# Side-chain swaps in a minibinder against a bS18 acetyltransferase

The surface covered by the binder was a stretch of β-sheet with its neighbouring loops and a helix, where aromatic side chains lay among acidic ones. It belonged to the [ribosomal protein bS18]-alanine N-acetyltransferase of Youngiibacter, or possibly one domain of that enzyme. The binder, 92 residues long, faced it mainly with its own strands. All structures and binding changes described here were computed, not measured in the lab.

Target sequence: MADVEIAVMTPTHIGEVHDISLASFPVSWSREDLLKEVYSDNSLNLVALEDGKVAGYINIWYVYDEADVINVAVREDSRKRGIGRKLMLEAIVRLMDKGITDIYLEVRVSNLPAQSLYRALGFNAIGVRRKYYSNGEDAYNMHLEIKAQKPR

Starting binder: SLEEALRPLPEDLRPLVLEAIEEIVRRERGRRYEILYVRDVESGEAYLVRFHVELEDGELRPSFVAVRRVDGEVEIHEKAPGINLRYRVRAR

Predicted starting complex, target first:
Amino acid sequence: MADVEIAVMTPTHIGEVHDISLASFPVSWSREDLLKEVYSDNSLNLVALEDGKVAGYINIWYVYDEADVINVAVREDSRKRGIGRKLMLEAIVRLMDKGITDIYLEVRVSNLPAQSLYRALGFNAIGVRRKYYSNGEDAYNMHLEIKAQKPR
Amino acid sequence: SLEEALRPLPEDLRPLVLEAIEEIVRRERGRRYEILYVRDVESGEAYLVRFHVELEDGELRPSFVAVRRVDGEVEIHEKAPGINLRYRVRAR
Repeated sequence: MADVEIAVMTPTHIGEVHDISLASFPVSWSREDLLKEVYSDNSLNLVALEDGKVAGYINIWYVYDEADVINVAVREDSRKRGIGRKLMLEAIVRLMDKGITDIYLEVRVSNLPAQSLYRALGFNAIGVRRKYYSNGEDAYNMHLEIKAQKPR
Repeated sequence: SLEEALRPLPEDLRPLVLEAIEEIVRRERGRRYEILYVRDVESGEAYLVRFHVELEDGELRPSFVAVRRVDGEVEIHEKAPGINLRYRVRAR
């Protein structure tokens, strides 16, 4: 079993993060935007490292008691190894430590693997955003409440 | 409609939020925006406004404006890809 470490995203990761973003999304943040995000307040940016190489990443924005998962992606040749789950779990733990009580995300209605993962983590669909994505696809809006669940 | 989407937001905060949204749209060179929701996040003292900016190629970029009443002022937080600005303005 390869060791996968979840670490804070740094400038040295941006090239690999950008490559994953280009392969994962129809439109990607620029390298400059990703770099600004690394230094941004109210952002939690993590990478999954497999043998020192970036296998996945997550960008989260938070404000007040709430967080939004903005991007999460795993490199195509690293999928189905639980990396997305490790990224999400570590993010949840770190958000809990920051006093965040509510996490939101949007997910394509066609993305059944991601939906299944989020439900397994305790997210529930709370609505549908029609034509949310650029190709006209709807999104489920999903929510996890974390403060009341397991403080210990 | 825009007016309907902003209804949960107190009327005195709406001009400030709209100005902040429009500034984000200009900085991103967007051609329009759509408010997804407004959420009361601190018992009437703070609000989060989530929206998309639509770029010329039809790309929808995530953004928010958060507003909070602080000591007679309004704190505004503008966030979008490459944008993270926090400042206070005097309430009007």

Each trial altered the current lead, the best design up to that point, and was compared with it.

## Trial 1: F64→S and N84→F

Bearing F64→S and N84→F, the binder was predicted to bind far less strongly. In strand 3, its F64 had rested against target W61 and V63, while N84 in strand 5 had hydrogen-bonded to target S40 and the D41 backbone. The variant could not be placed reliably. Serine offers little nonpolar surface and phenylalanine has no hydrogen-bonding side chain, so either swap could have contributed. The starting design remained the current lead.

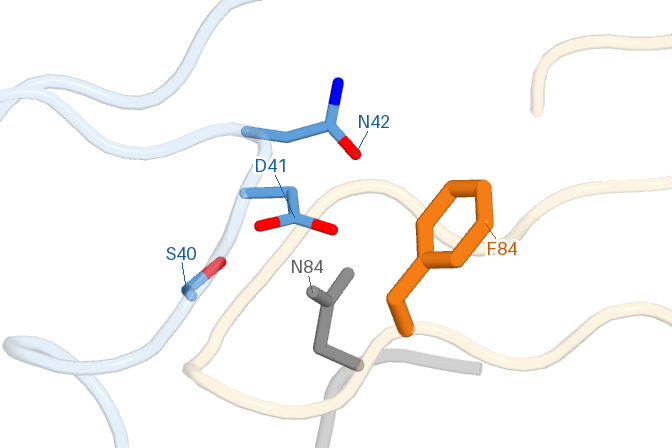
Binder N84→F beside target S40, D41 and N42, with the old side chain gray, the new one orange and target residues blue. In every panel, a dashed line is a polar contact in that particular model; only those that persist from model to model count as bonds in the text.

## Trial 2: F64→Y and P81→G

With F64→Y and P81→G engineered in, the target was expected to find the binder a much looser partner. Binder F64 had contacted target W61 and V63, and loop residue P81 had lain against target W29 and W61. No trustworthy complex emerged. Tyrosine brings a hydroxyl to a nonpolar patch, and glycine removes a ring and loosens the backbone, but the two effects could not be separated. Both swaps were dropped.

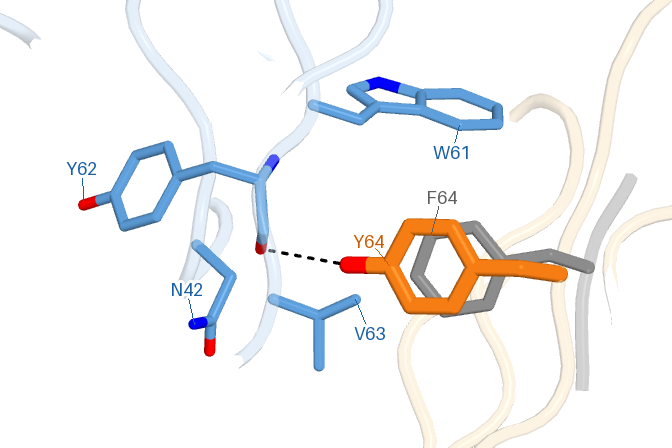
Binder F64→Y with target N42, W61, Y62 and V63.

## Trial 3: H52→R

For H52→R, predicted binding went down sharply. The binder's histidine, in strand 2, had leaned on target Y132, whereas the arginine variant had no dependable placement. A compact ring may have suited that tyrosine better than a long, charged chain. The histidine stayed.

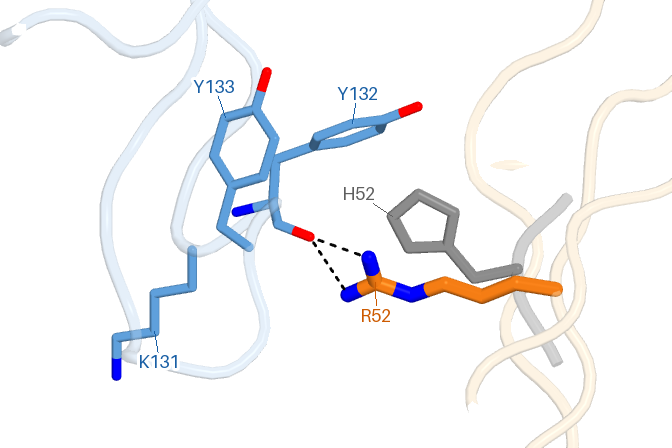
Binder H52→R near target K131, Y132 and Y133.

## Trial 4: A66→R

Given A66→R, the variant was expected to fall far short of the current lead. Binder A66, in strand 3, had set its methyl group against target Y64. With arginine, the binding geometry became uncertain, perhaps because there was little room for a long side chain. The swap was discarded.

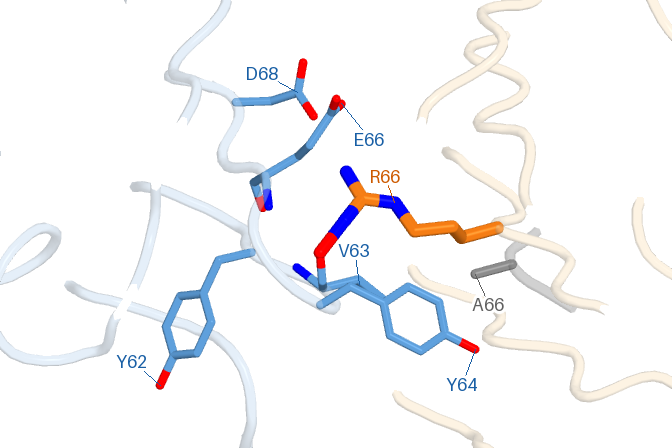
Binder A66→R among target Y62, V63, Y64, E66 and D68.

## Trial 5: K79→T

The computed consequence of K79→T was much worse binding. Binder K79, in strand 4, had formed a salt bridge with target E37, hydrogen-bonded to target S40, S43 and the D41 backbone, and lain along target W61. Lysine suited this site, with a hydrocarbon stem for the ring and a charged tip for the oxygens. Threonine probably lacked both the reach and the charge, though its complex was too uncertain to show this. Lysine was retained.

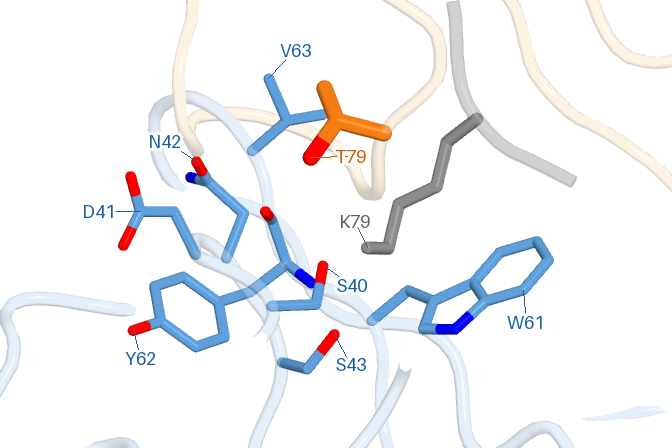
Binder K79→T, overlaid on the earlier design's pose, with target S40, D41, S43 and W61.

## Trial 6: L60→I and K79→E

Carrying L60→I and K79→E, the binder was modelled as binding far more weakly. Its L60, in strand 3, had only grazed target K131, Y132 and Y133, and the variant found no convincing position. Glutamate would bring negative charge toward target E37, the lysine's former partner. Together with trial 5, this pointed to loss of the lysine, although L60→I was not tested alone. Neither swap was kept.

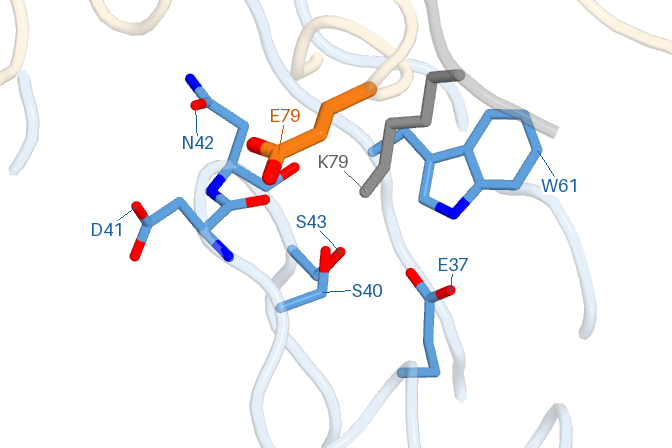
Binder K79→E, overlaid on the earlier design's pose, with target E37, S40, S43 and W61.

## Trial 7: Y37→N and R50→E

Once Y37→N and R50→E were introduced, the predicted partnership was far looser. Binder Y37, in strand 1, had touched target R129, and R50, in strand 2, had made salt bridges with target D68 and E106. The new complex could not be modelled with confidence. Placing glutamate beside two carboxylates was a plausible cause, but the paired swaps left this unproven. The current lead was unchanged.

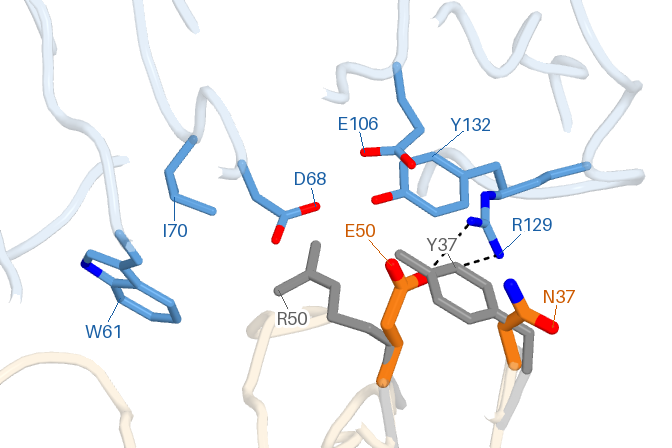
Binder R50→E and Y37→N with target D68, E106 and R129.

## Trial 8: R39→K

With R39→K, computed binding dropped steeply. Binder R39, in strand 1, had lain against target E66 and Y104, forming a salt bridge with the former. Lysine preserved the charge, yet no reliable arrangement was found. Arginine's flat guanidinium group may have fitted better, but the contacts did not explain so large a loss. Arginine stayed.

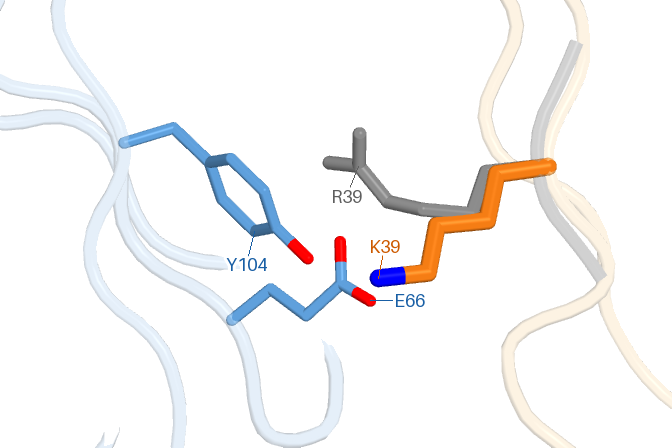
Binder R39→K, overlaid on the earlier design's pose, beside target E66 and Y104.

## Trial 9: L48→I and A66→M

Given L48→I and A66→M, the variant was expected to trail the current lead by a wide margin. Binder L48, in strand 2, had met target V63, and A66 had met target Y64. The variant's placement was unresolved. Methionine, like arginine in trial 4, may have crowded position 66, though isoleucine's different branching could also have mattered. Both swaps were set aside.

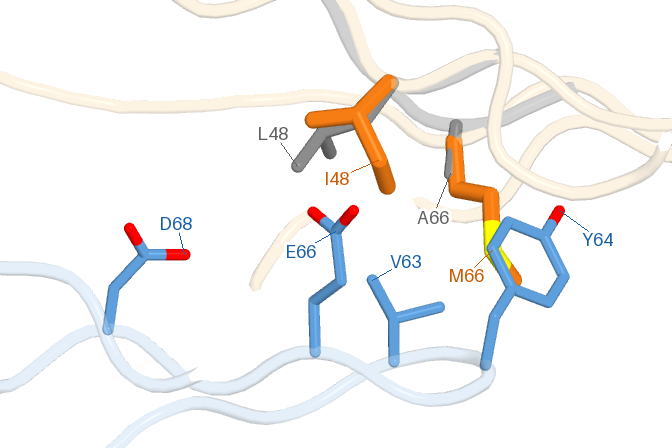
Binder L48→I and A66→M, overlaid on the earlier design's pose, with target V63, Y64, E66 and D68.

## Trial 10: E59→R and S63→A

The modelled effect of E59→R with S63→A was improved binding. Both lay in strand 3, and neither changed partners: binder residue 59 still rested on target V27, and residue 63 still only brushed target W61. Nearby, binder L60, P62 and A66 gained contacts with target S134, W29 and V63, respectively, while binder R50 lost its close packing with target D68. The strand may have settled more snugly, but neither swap could be credited alone. This variant became the current lead.

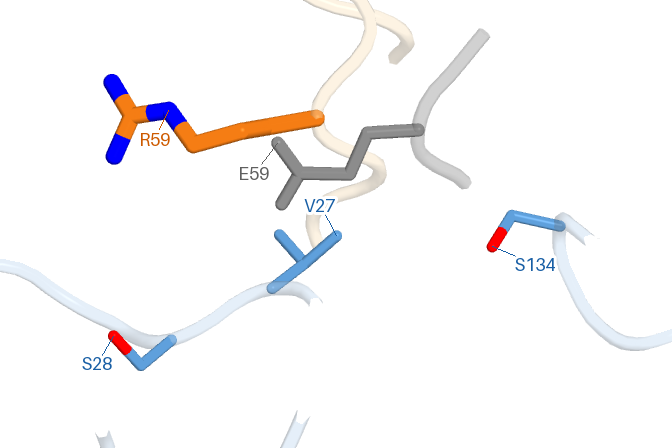
Binder E59→R near target V27, S28 and S134.

## Trial 11: N84→Y

Bearing N84→Y, the binder was predicted to bind more strongly. Its asparagine had hydrogen-bonded to the target's D41 backbone, whereas tyrosine lay against target D41 and N42. Binder H77 left target N42 to contact and hydrogen-bond with target Y64, which also gained a hydrogen bond from the binder's R68 backbone. A broad ring apparently served this loop better than a small amide, suggesting that F64→S had been the greater liability in trial 1. Y84 was carried forward.

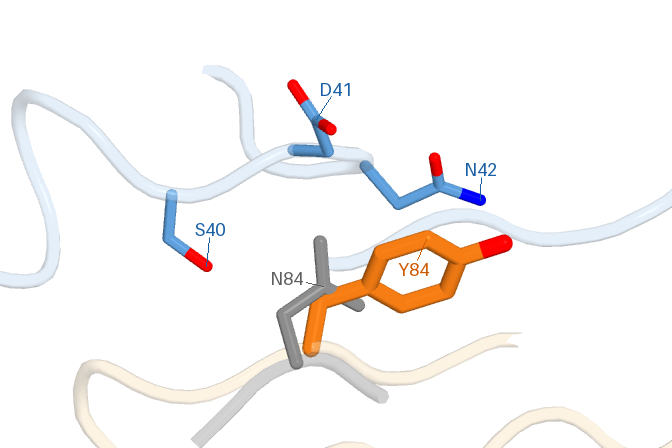
Binder N84→Y against target S40, D41 and N42.

## Trial 12: Y84→D

With Y84→D built in, the target was expected to find the binder a looser partner. Aspartate traded the ring's contacts for hydrogen bonds to target S40 and the D41 backbone, and binder H77 and R86 engaged target N42. Elsewhere, binder Y37 lost a hydrogen bond to target D68, binder H52 and P62 lost packing with target Y132 and I70, and binder R39 approached the like-charged target R129. Hydrogen bonds at position 84 again seemed worth less than aromatic coverage. Tyrosine stayed.

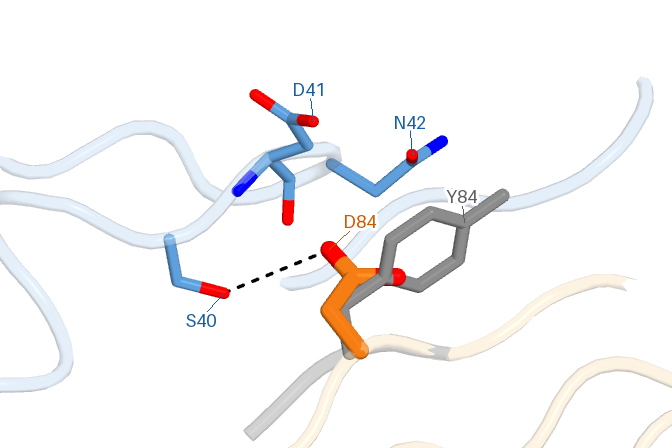
Binder Y84→D beside target S40, D41 and N42.

## Trial 13: R59→E

On reversion by R59→E, predicted binding stayed about level. Either binder side chain lay against target V27, presumably through its hydrocarbon stem, although binder P62 lost contact with target I70 in the variant. Charge seemed unimportant here, which hinted that S63→A had mattered more in trial 10. The current lead kept R59.

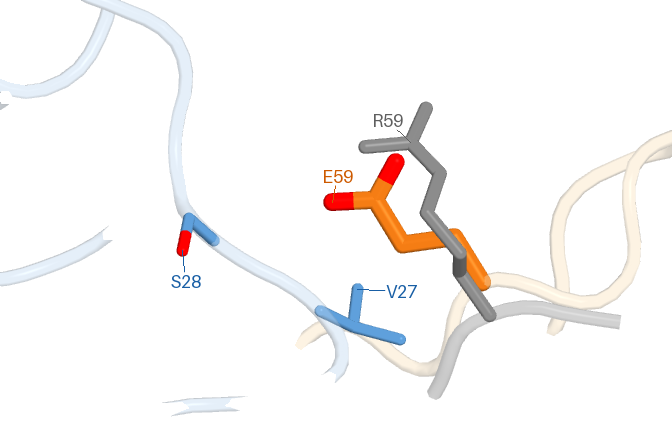
Binder R59→E with target V27 and S28.

## Trial 14: R39→P

Given R39→P, the variant was expected to fall short of the current lead. Proline touched target E66 but gave up the salt bridge and the contact with target Y104. Binder Y37 picked up target Y104 while losing its hydrogen bond to target D68. Binder L48 gained target V63 and E66, and binder V41 lost target Y64. Arginine again seemed the better fit, although the contacts left unclear why proline cost less than lysine had in an earlier background. The swap was dropped.

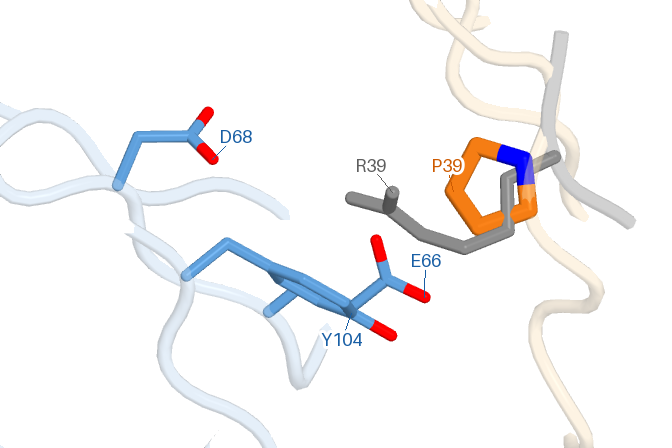
Binder R39→P with target E66, D68 and Y104.

## Trial 15: Y37→A

The computed consequence of Y37→A was better binding. The binder's tyrosine had hydrogen-bonded to target D68 and pressed against target R129, which alanine scarcely reached. However, binder L48 gained contact with target V63, and binder H52 formed a hydrogen bond with target Y132. Removing the ring may have let the neighbouring strand seat better. Its dispensability also made R50→E the likelier cause in trial 7. This variant became the current lead.

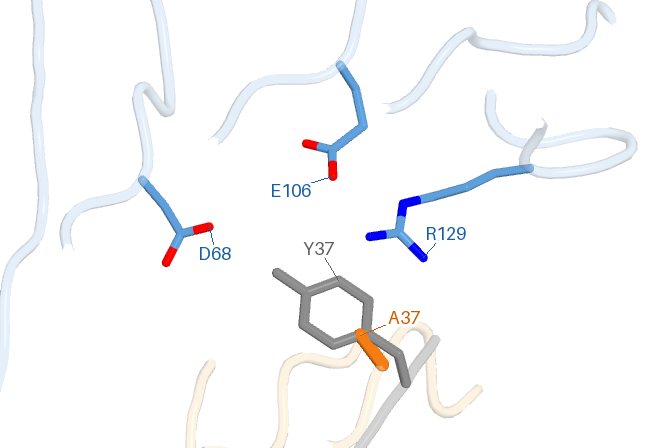
Binder Y37→A near target D68, E106 and R129.

## Trial 16: V41→I and R68→M

Carrying V41→I and R68→M, the binder was predicted to bind much less strongly. Its loop residue 41 still touched target Y64 and E66. Methionine at binder position 68, in strand 3, still met target Y64, but the backbone hydrogen bond was gone, and binder A46 and H77 no longer packed against that ring. Either swap might have disturbed the cluster around it. Neither was kept.

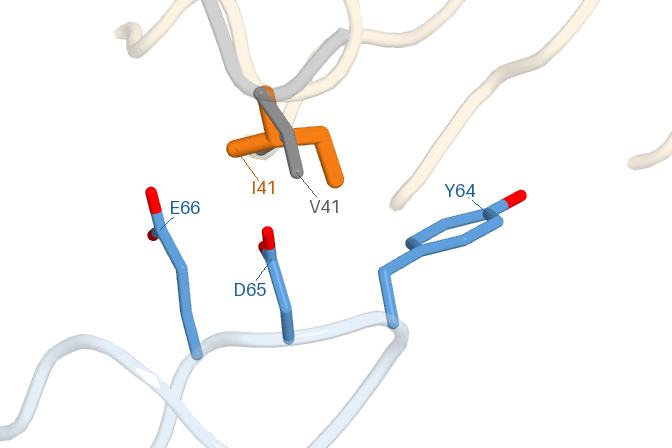
Binder V41→I beside target Y64, D65 and E66.

## The final design

The best design came from trial 15 and carried Y37→A, E59→R, S63→A and N84→Y. It was predicted to bind far better than the starting design, with a confidently modelled interface.

Final binder: SLEEALRPLPEDLRPLVLEAIEEIVRRERGRRYEILAVRDVESGEAYLVRFHVELEDGRLRPAFVAVRRVDGEVEIHEKAPGIYLRYRVRAR

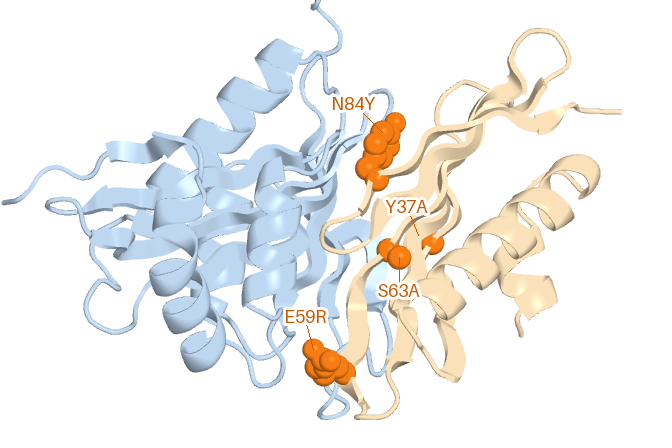
The whole final complex, with the target pale blue, the binder pale orange and side chains that differ from the start as orange spheres.

## What this target wants from a binder

The predictions favored nonpolar cover for target W61 and V63, supplied by binder L48, P62, F64 and P81. Target Y64 was surrounded by binder V41, A46, a small A66, R68 and H77. Around these, the preferred designs set binder K79 against target E37 and its neighbouring serines, R39 against target E66, and R50 against target D68. They also kept binder H52 on target Y132 and the untested salt bridge from binder R61 to target D33.

At binder position 84, tyrosine was favored over asparagine or aspartate. Alanine was preferred to tyrosine at 37 and possibly to serine at 63, while 59 accepted either charge.

The predictions argued against replacing binder K79, H52 or R39, even with lysine in the last case, and against long side chains at 66. On the weaker evidence of paired swaps, they also disfavored an acid at 50, hydroxyl-bearing residues at 64, glycine at 81 and changes at 41 and 68.